The target is a putative esterase from Dietzia timorensis, or possibly one domain of it. Its site is a surface made of an N-terminal helix, a second helix with the loop that follows it, and neighbouring strands.

Target sequence: MDDRVRQEFLEMTKNTENLGSTLGFEYVEAGPDSVVIDVPVTAKLHQPVGIVHGGVYAAIAEEVASVAGQTWLGDRGNVVGVNNNTDFLRSVSEGTLRAVGTPIHRGRSQQLWRVEISDASGRVLATSQVRLANLTPKA

The binder is a helical miniprotein of 75 residues.

Starting sequence: MSDAELARRARKLMRQIREYRREYDRIVASGDDSDGAQERLRELALDMQGAWYRLQYAATELERNRRRRERRRRQ

Folding the sequences together gives this model.
């Protein structure tokens, strides 16, 4: 198989400035029932006193839910974010964040996803609910 | 889904994103700020976003399958 697809995808994602490449999102799994991302903690993710900025967790949750929801919706339409509610439970300054998205509800017009973000030992750092709208085009 | 079908989907999605982006940029460069142009820009943004998320799924699966083949060859 020609490696051209892989190279073109890398050009669009990891070699272009965007929020995912800036924050260091690394996909472990992507599917209709689960999405898993690892995010290595670097100084770019810190707030000024050296712990991970709370907004980082919300950004991760939005990404995880959007990919998961779009994967589940497939070709039936496009998803768009409606609300992101993120609770911050524990701080960290280093290591790798693991985010796992799983469905709460997947309906005709809306979806609700739970995203749980943990450290390497499995302690929960943040938990989110992300609401998506399904935008279905007419034929 | 086979690697061949995932690759075909990824190529199609990347073409679509480029096409949508060219039209988006053309409208912006024209300076047309009519209600119709704004509605078209919104539609293009949504279509690019949806195509991007579908592409991310296809690319992640292709990479996952490649890694699985590498592990089997080493065993």
């Amino acid at each position: 198989m020609d490696d051209r697809v892989r190279q073109e995808f890398l050009e669009m994602t990891k070699n272009t400035e965007n929020l995912g490449s800036t924050l260091g999102f690394e996909y472990v799994e992507a599917g209709p029932d689960s999405v898993v991302i690892d995010v290595p903690v670097t100084a770019k993710l810190h707030q000024p006193v050296g712990i991970v900025h709370g907004g980082v967790y919300a950004a991760i949750a939005e990404e995880v839910a959007s990919v998961a929801g779009q994967t589940w919706l497939g070709d039936r339409g496009n998803v768009v974010g409606v609300n992101n509610n993120t609770d911050f439970l524990r701080s960290v300054s280093e290591g790798t964040l693991r985010a796992v998205g799983t469905p709460i509800h997947r309906g005709r017009s809306q979806q609700l996803w739970r995203v749980e973000i943990s450290d390497a030992s499995g302690r929960v750092l943040a938990t989110s609910q992300v609401r998506l709208a399904n935008l279905t085009p007419k034929a | 889904m086979s690697d061949a079908e995932l690759a075909r989907r990824a190529r199609k999605l990347m073409r679509q994103i480029r096409e949508y982006r060219r039209e988006y940029d053309r409208i912006v460069a024209s300076g047309d700020d009519s209600d119709g142009a704004q509605e078209r820009l919104r539609e293009l943004a949504l279509d690019m976003q949806g195509a991007w998320y579908r592409l991310q799924y296809a690319a992640t699966e292709l990479e996952r399958n490649r890694r699985r083949r590498e592990r089997r060859r080493r065993q």

The binder's first helix meets target E8, F9 and M12. Its second runs from target N78, V79 and L135, past S66, V67 and Q70, to Y27, A30, F9 and R6. Nothing here is measured: every structure and every effect on binding comes from a model. Each design is compared with the baseline, the best design so far, and all changes are in the binder.

The first design makes the change L62F in the second helix, where the leucine only grazes target V5. Predicted binding is weaker. The phenylalanine reaches target M1, but further along the helix L46 loses target L135 and R54 loses two contacts. The larger ring may shift the helix, costing more than it gains.

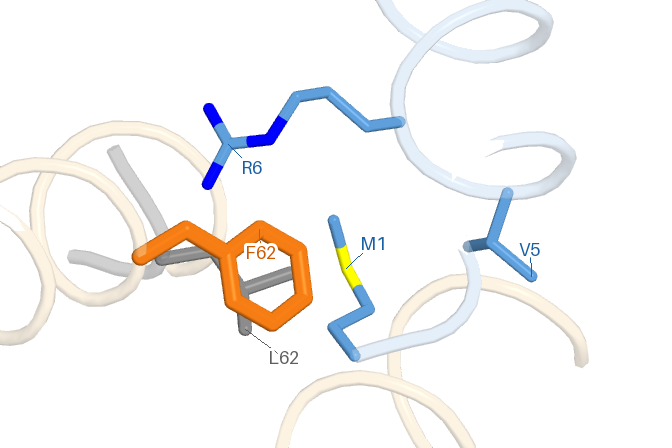
L62F near target M1, V5 and R6, with the old side chain gray, the new one orange and target residues blue. Throughout, dashed lines are the polar contacts of just the one model drawn; the discussion ignores those that don't recur across predictions.

R18K and R54K exchange two arginines for lysine. R18 forms a salt bridge with target E8. R54 lies against target Q70, pairs with D75, and hydrogen-bonds to N78 and the backbone of G74 and G77. The design is about level by the score and is not kept. Both salt bridges survive, but K54 makes none of the hydrogen bonds, which suggests that this network adds little.

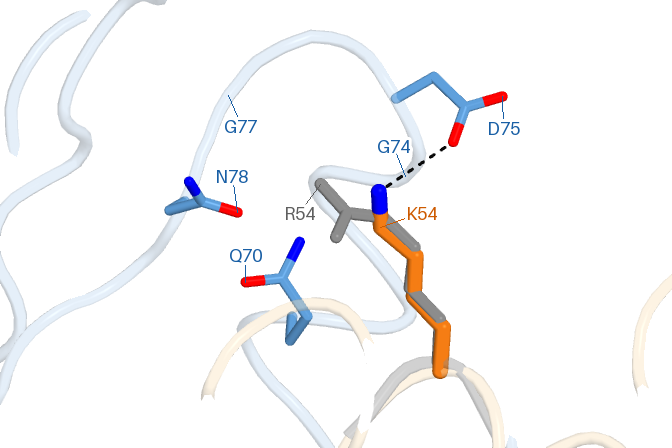
R54K with target Q70, G74, D75, G77 and N78.

Q49N shortens a side chain that hydrogen-bonds to the backbone of target V79, while L55N replaces a leucine resting on target F9. The result is a poorer predicted binder, and the model cannot place it reliably. An amide is a poor substitute for leucine against an aromatic ring, though this pair does not separate the two effects.

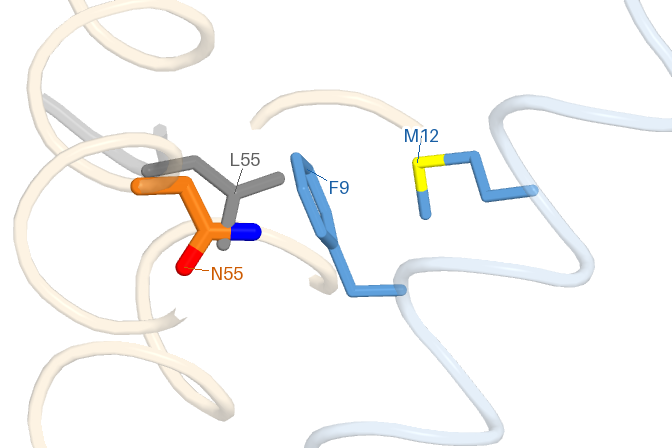
L55N with target F9 and M12.

Next come Y53F and A59N. Y53 lies across target S66, V67 and Q70, and A59 touches target F9. Predicted binding is essentially unchanged, and the baseline stays. F53 keeps those neighbours and adds target V79, while N59 still meets F9. The tyrosine hydroxyl appears dispensable.

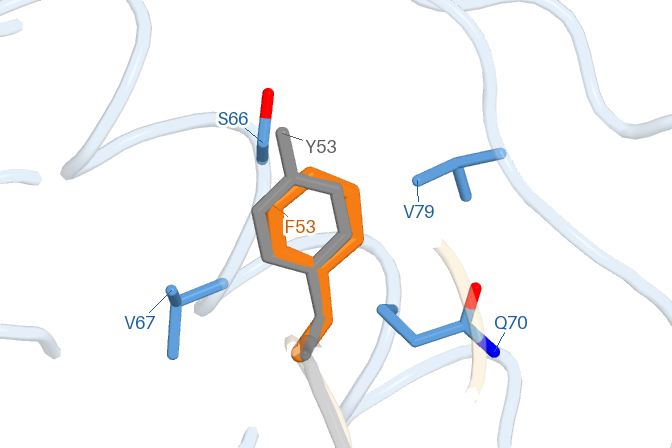
Y53F with target S66, V67, Q70 and V79.

L62E and R64I alter two peripheral residues, which brush target V5 and E29 respectively. This design is expected to be a much weaker binder. No dependable arrangement emerges to explain why. Both changes make the binder more negative near an acidic stretch of the target, which may contribute.

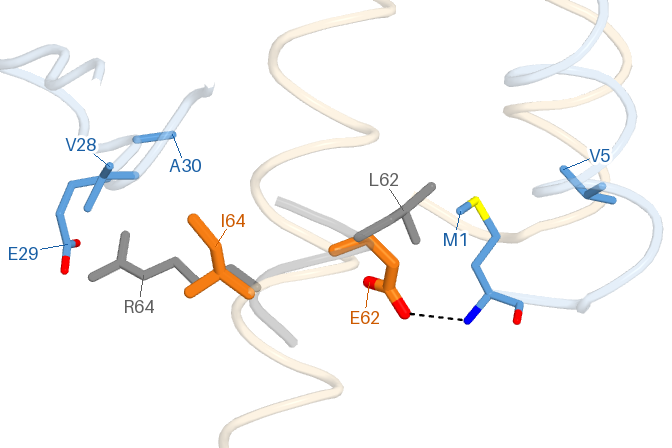
R64I and L62E with target M1, V5, V28, E29 and A30.

D47I removes an aspartate that hydrogen-bonds to target N78. By the score it is neither superior nor inferior, and it is set aside. The isoleucine makes little contact, but binder L46 takes up N78 and W52 gains target T16, while R54 loses its bonds to target G74, D75 and G77. The polar contacts around this loop seem exchangeable.

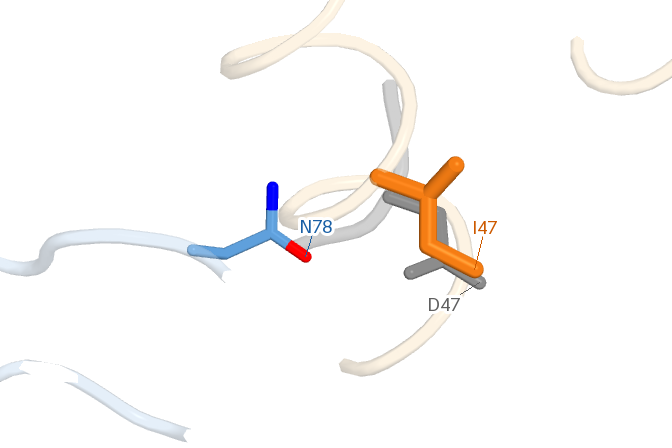
D47I beside target N78.

R54W puts a large aromatic side chain in place of the arginine that engages target Q70, G74, D75, G77 and N78. Predicted binding is stronger, and this becomes the baseline. The tryptophan only skims target Q70 and T71, while binder Q56 gains target F9 and binder E63 settles against target R6. These contacts do not clearly explain the gain. The helix may seat better, and the arginine's bonds may scarcely have repaid the cost of stripping water from its charge.

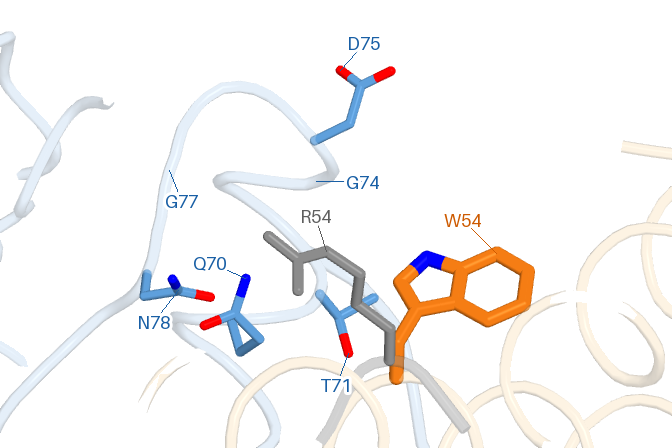
R54W with target Q70, T71, G74, D75, G77 and N78.

Q56I replaces a glutamine lying against target F9 and Y27. Predicted binding holds about steady, so the glutamine stays. Isoleucine keeps both rings and adds target V67, yet the extra nonpolar contact brings no evident advantage.

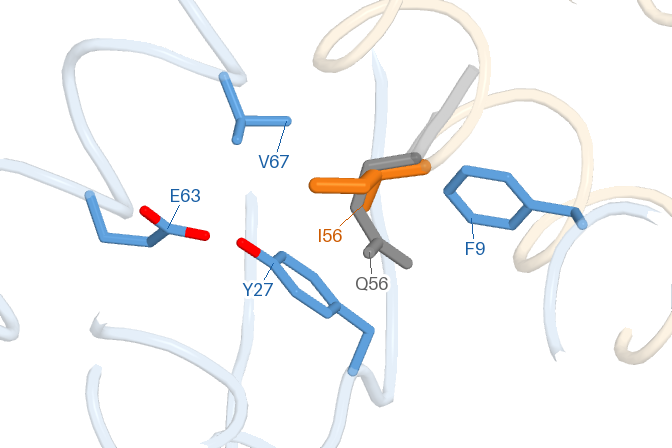
Q56I with target F9, Y27, E63 and V67.

Q56E puts a charge at that same position by target F9 and Y27, and R66E reverses a charge that sits close to target R6. The design is inferior by the score. E56 retains its packing and adds V67, but lies near the target's own E63, a likely repulsion. E66 hardly meets R6, and the binder's E63 loses its salt bridge to that arginine. Either change could be responsible.

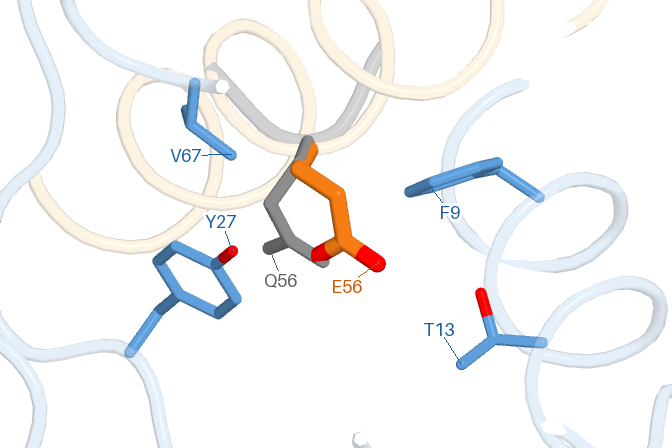
Q56E with target F9, T13, Y27 and V67.

R9N changes a first-helix residue at the fringe of target G74 and D75. With it comes Y53V, at the tyrosine covering target S66, V67 and Q70. Predicted binding is far weaker, and the complex has no well-defined geometry. Valine is short and branches next to the backbone, so it may both underfill the patch and unsettle the helix, although R9N cannot be excluded.

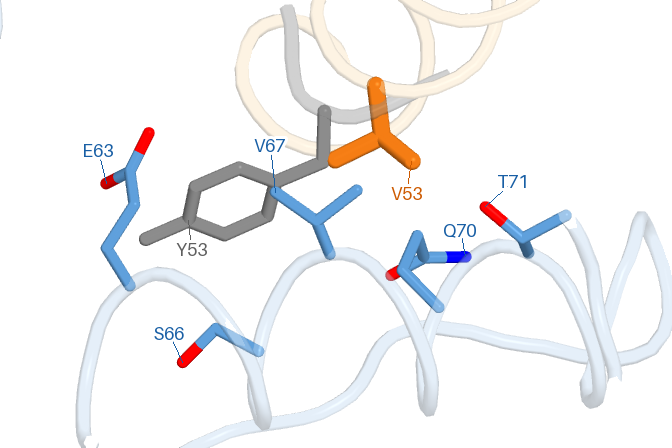
Y53V with target E63, S66, V67, Q70 and T71.

Y57K replaces the tyrosine that sits on target A30, G31 and T71. This is a much poorer predicted binder, for which the model finds no convincing placement. These small, uncharged target residues offer no counter-charge, so the likely difficulty is bringing lysine's positive group into the interface.

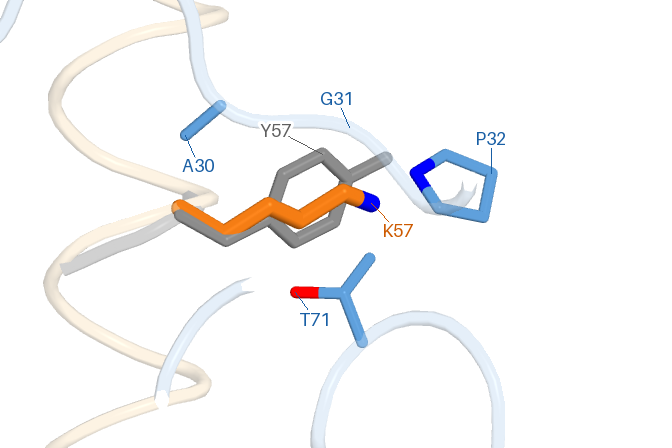
Y57K with target A30, G31, P32 and T71.

Q49N returns, now with Y53L. The glutamine bonds to the backbone of target V79, and the tyrosine covers target S66, V67 and Q70. The design is superior by the score, and both changes enter the baseline. N49 gives up the hydrogen bond, L53 keeps all three neighbours, and Q56 gains target V67. Leucine may fill the patch with less crowding, but the credit cannot be divided. That N49 is tolerated here points to L55N as the likelier cause of the earlier loss.

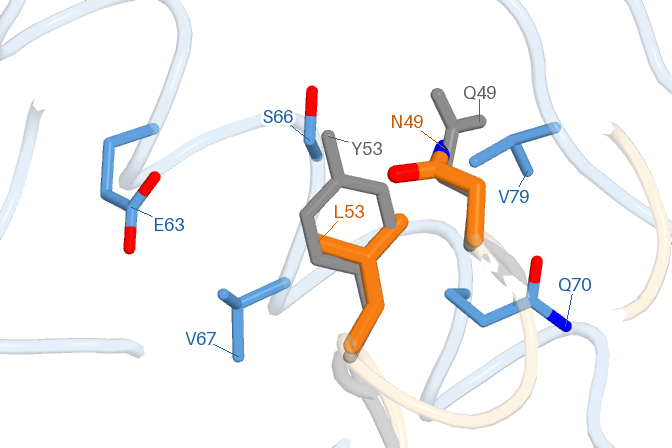
Y53L and Q49N with target E63, S66, V67, Q70 and V79.

I17M alters a residue in light contact with target M12, and L55W enlarges the leucine on target F9. The pair is expected to be a far weaker binder. Its position on the target is uncertain, so the cause is too, but tryptophan may not fit beside F9. Both replacements of L55, one polar and one bulky, accompany losses.

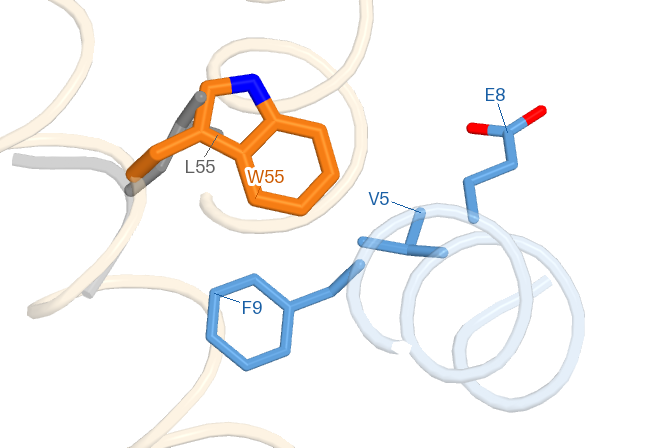
L55W with target V5, E8 and F9.

M14F is combined with Q56I. M14 nestles among target E8, F9 and M12, and Q56 now touches target Y27 and V67. Predicted binding is much weaker. F14 adds target V5 and I56 adds F9, but L55 loses its hold on F9. The rigid ring may displace neighbours that a flexible methionine accommodates, so that added contacts conceal a poorer fit.

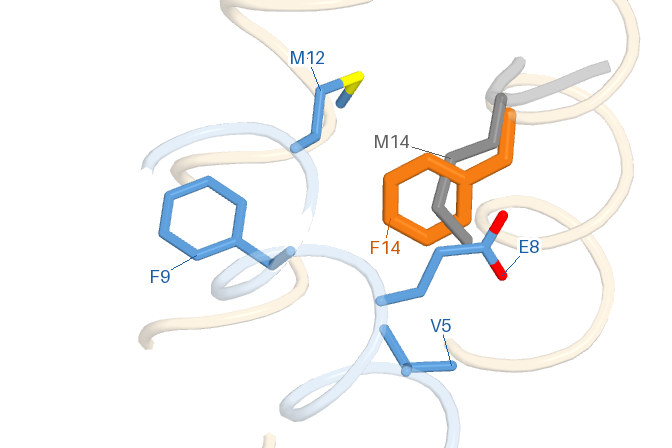
M14F with target V5, E8, F9 and M12.

R11Y replaces an arginine lying on target V5, while L53A trims the leucine over target S66, V67 and Q70. The design is markedly inferior by the score. Y11 keeps V5 and adds target R4, whereas A53 retains only Q70, and Q56 also loses V67. Uncovering V67 is a plausible cause, consistent with the valine design, though neither tests position 53 alone.

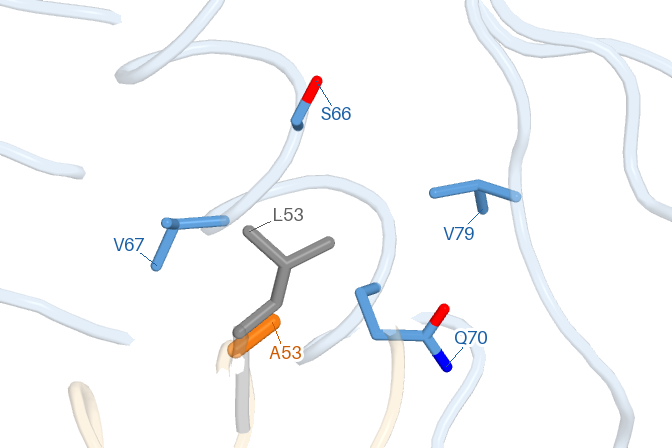
L53A with target S66, V67, Q70 and V79.

L53Y and W54R restore two starting residues. The leucine covers target S66, V67 and Q70, and the tryptophan lightly meets target Q70, T71 and G74. The result is a poorer predicted binder. Y53 has the same neighbours and R54 regains its whole polar network, while W52 loses target M12. Again, those hydrogen bonds do not translate into stronger predicted binding.

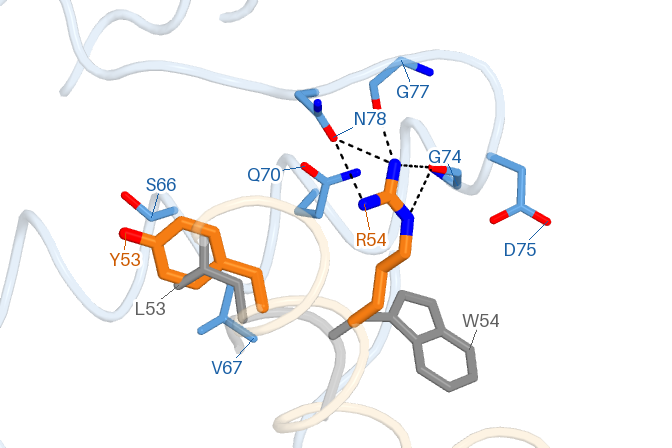
L53Y and W54R with target S66, V67, Q70, G74, D75, G77 and N78.

Q56I is now made alone, with the glutamine resting on target Y27 and V67. Predicted binding is weaker. Isoleucine keeps both and adds F9, so the contacts do not account for the loss. A change that was neutral on an earlier baseline is unfavorable on this one. The drop is smaller than with M14F present, suggesting that the phenylalanine carried its own cost.

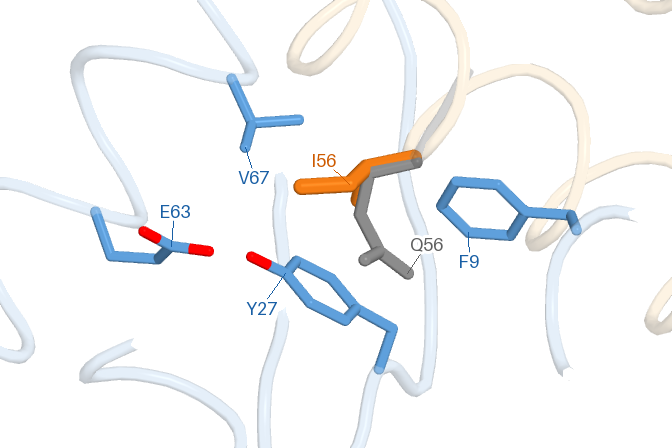
Q56I with target F9, Y27, E63 and V67.

D35P changes a second-helix residue with no lasting target contact, and Y57A removes the ring lying on target A30, G31 and T71. This design is expected to be a stronger binder, and both changes are kept. A57 still meets A30 and T71, and W54 now lies firmly on target T71, G74 and D75, although W52 loses target F9 and T13 and Q56 loses V67. A small, uncharged side chain may let the helix approach more closely, which the long, charged lysine would not. Proline may also help by stiffening the start of the helix, and the two effects are not separated.

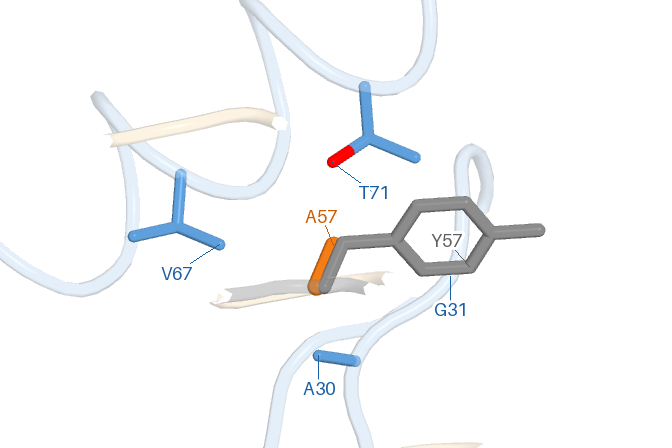
Y57A with target A30, G31, V67 and T71.

That design is the best overall. It carries D35P, Q49N, Y53L, R54W and Y57A, is far superior to the start by the score, and has a confidently modelled interface.

Final sequence: MSDAELARRARKLMRQIREYRREYDRIVASGDDSPGAQERLRELALDMNGAWLWLQAAATELERNRRRRERRRRQ

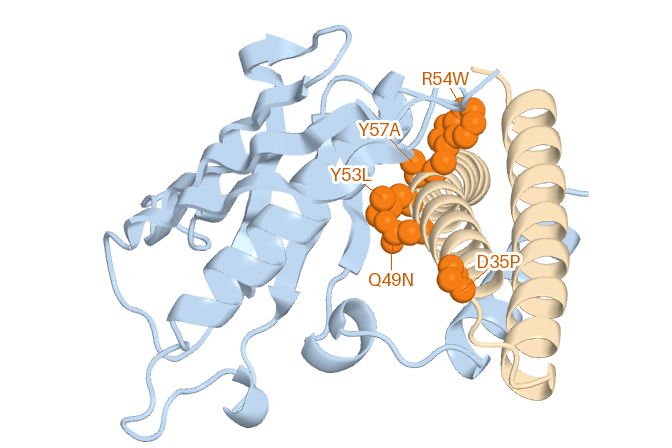
The whole final complex, with the target pale blue, the binder pale orange and side chains that differ from the start as orange spheres.

For this target, the predictions favor nonpolar side chains of well-matched size along the binder's second helix. Position 53 suits leucine over target S66, V67 and Q70, with aromatic rings tolerated. Position 54 does better with tryptophan by target T71, G74 and D75 than with arginine, and position 57 can be as small as alanine against target A30 and T71. Around target F9 and M12, the predictions favor keeping binder M14 and L55, with Q56 beside target Y27. Binder W52 on target M12 and T16, and T60 on target Y27, E29 and A30, extend the packing, while salt bridges join binder R18, R64 and R69 to target E8, E29 and D2. The individual worth of these supporting contacts is untested.

The predictions argue against lysine at 57, phenylalanine at 62 and, in the later setting, isoleucine at 56. Less certainly, because the changes came in pairs, they disfavor valine or alanine at 53, a ring at 14, a polar or bulky residue at 55, and glutamate at 56 or 62. Close fit appears to matter more here than added contacts or hydrogen bonds.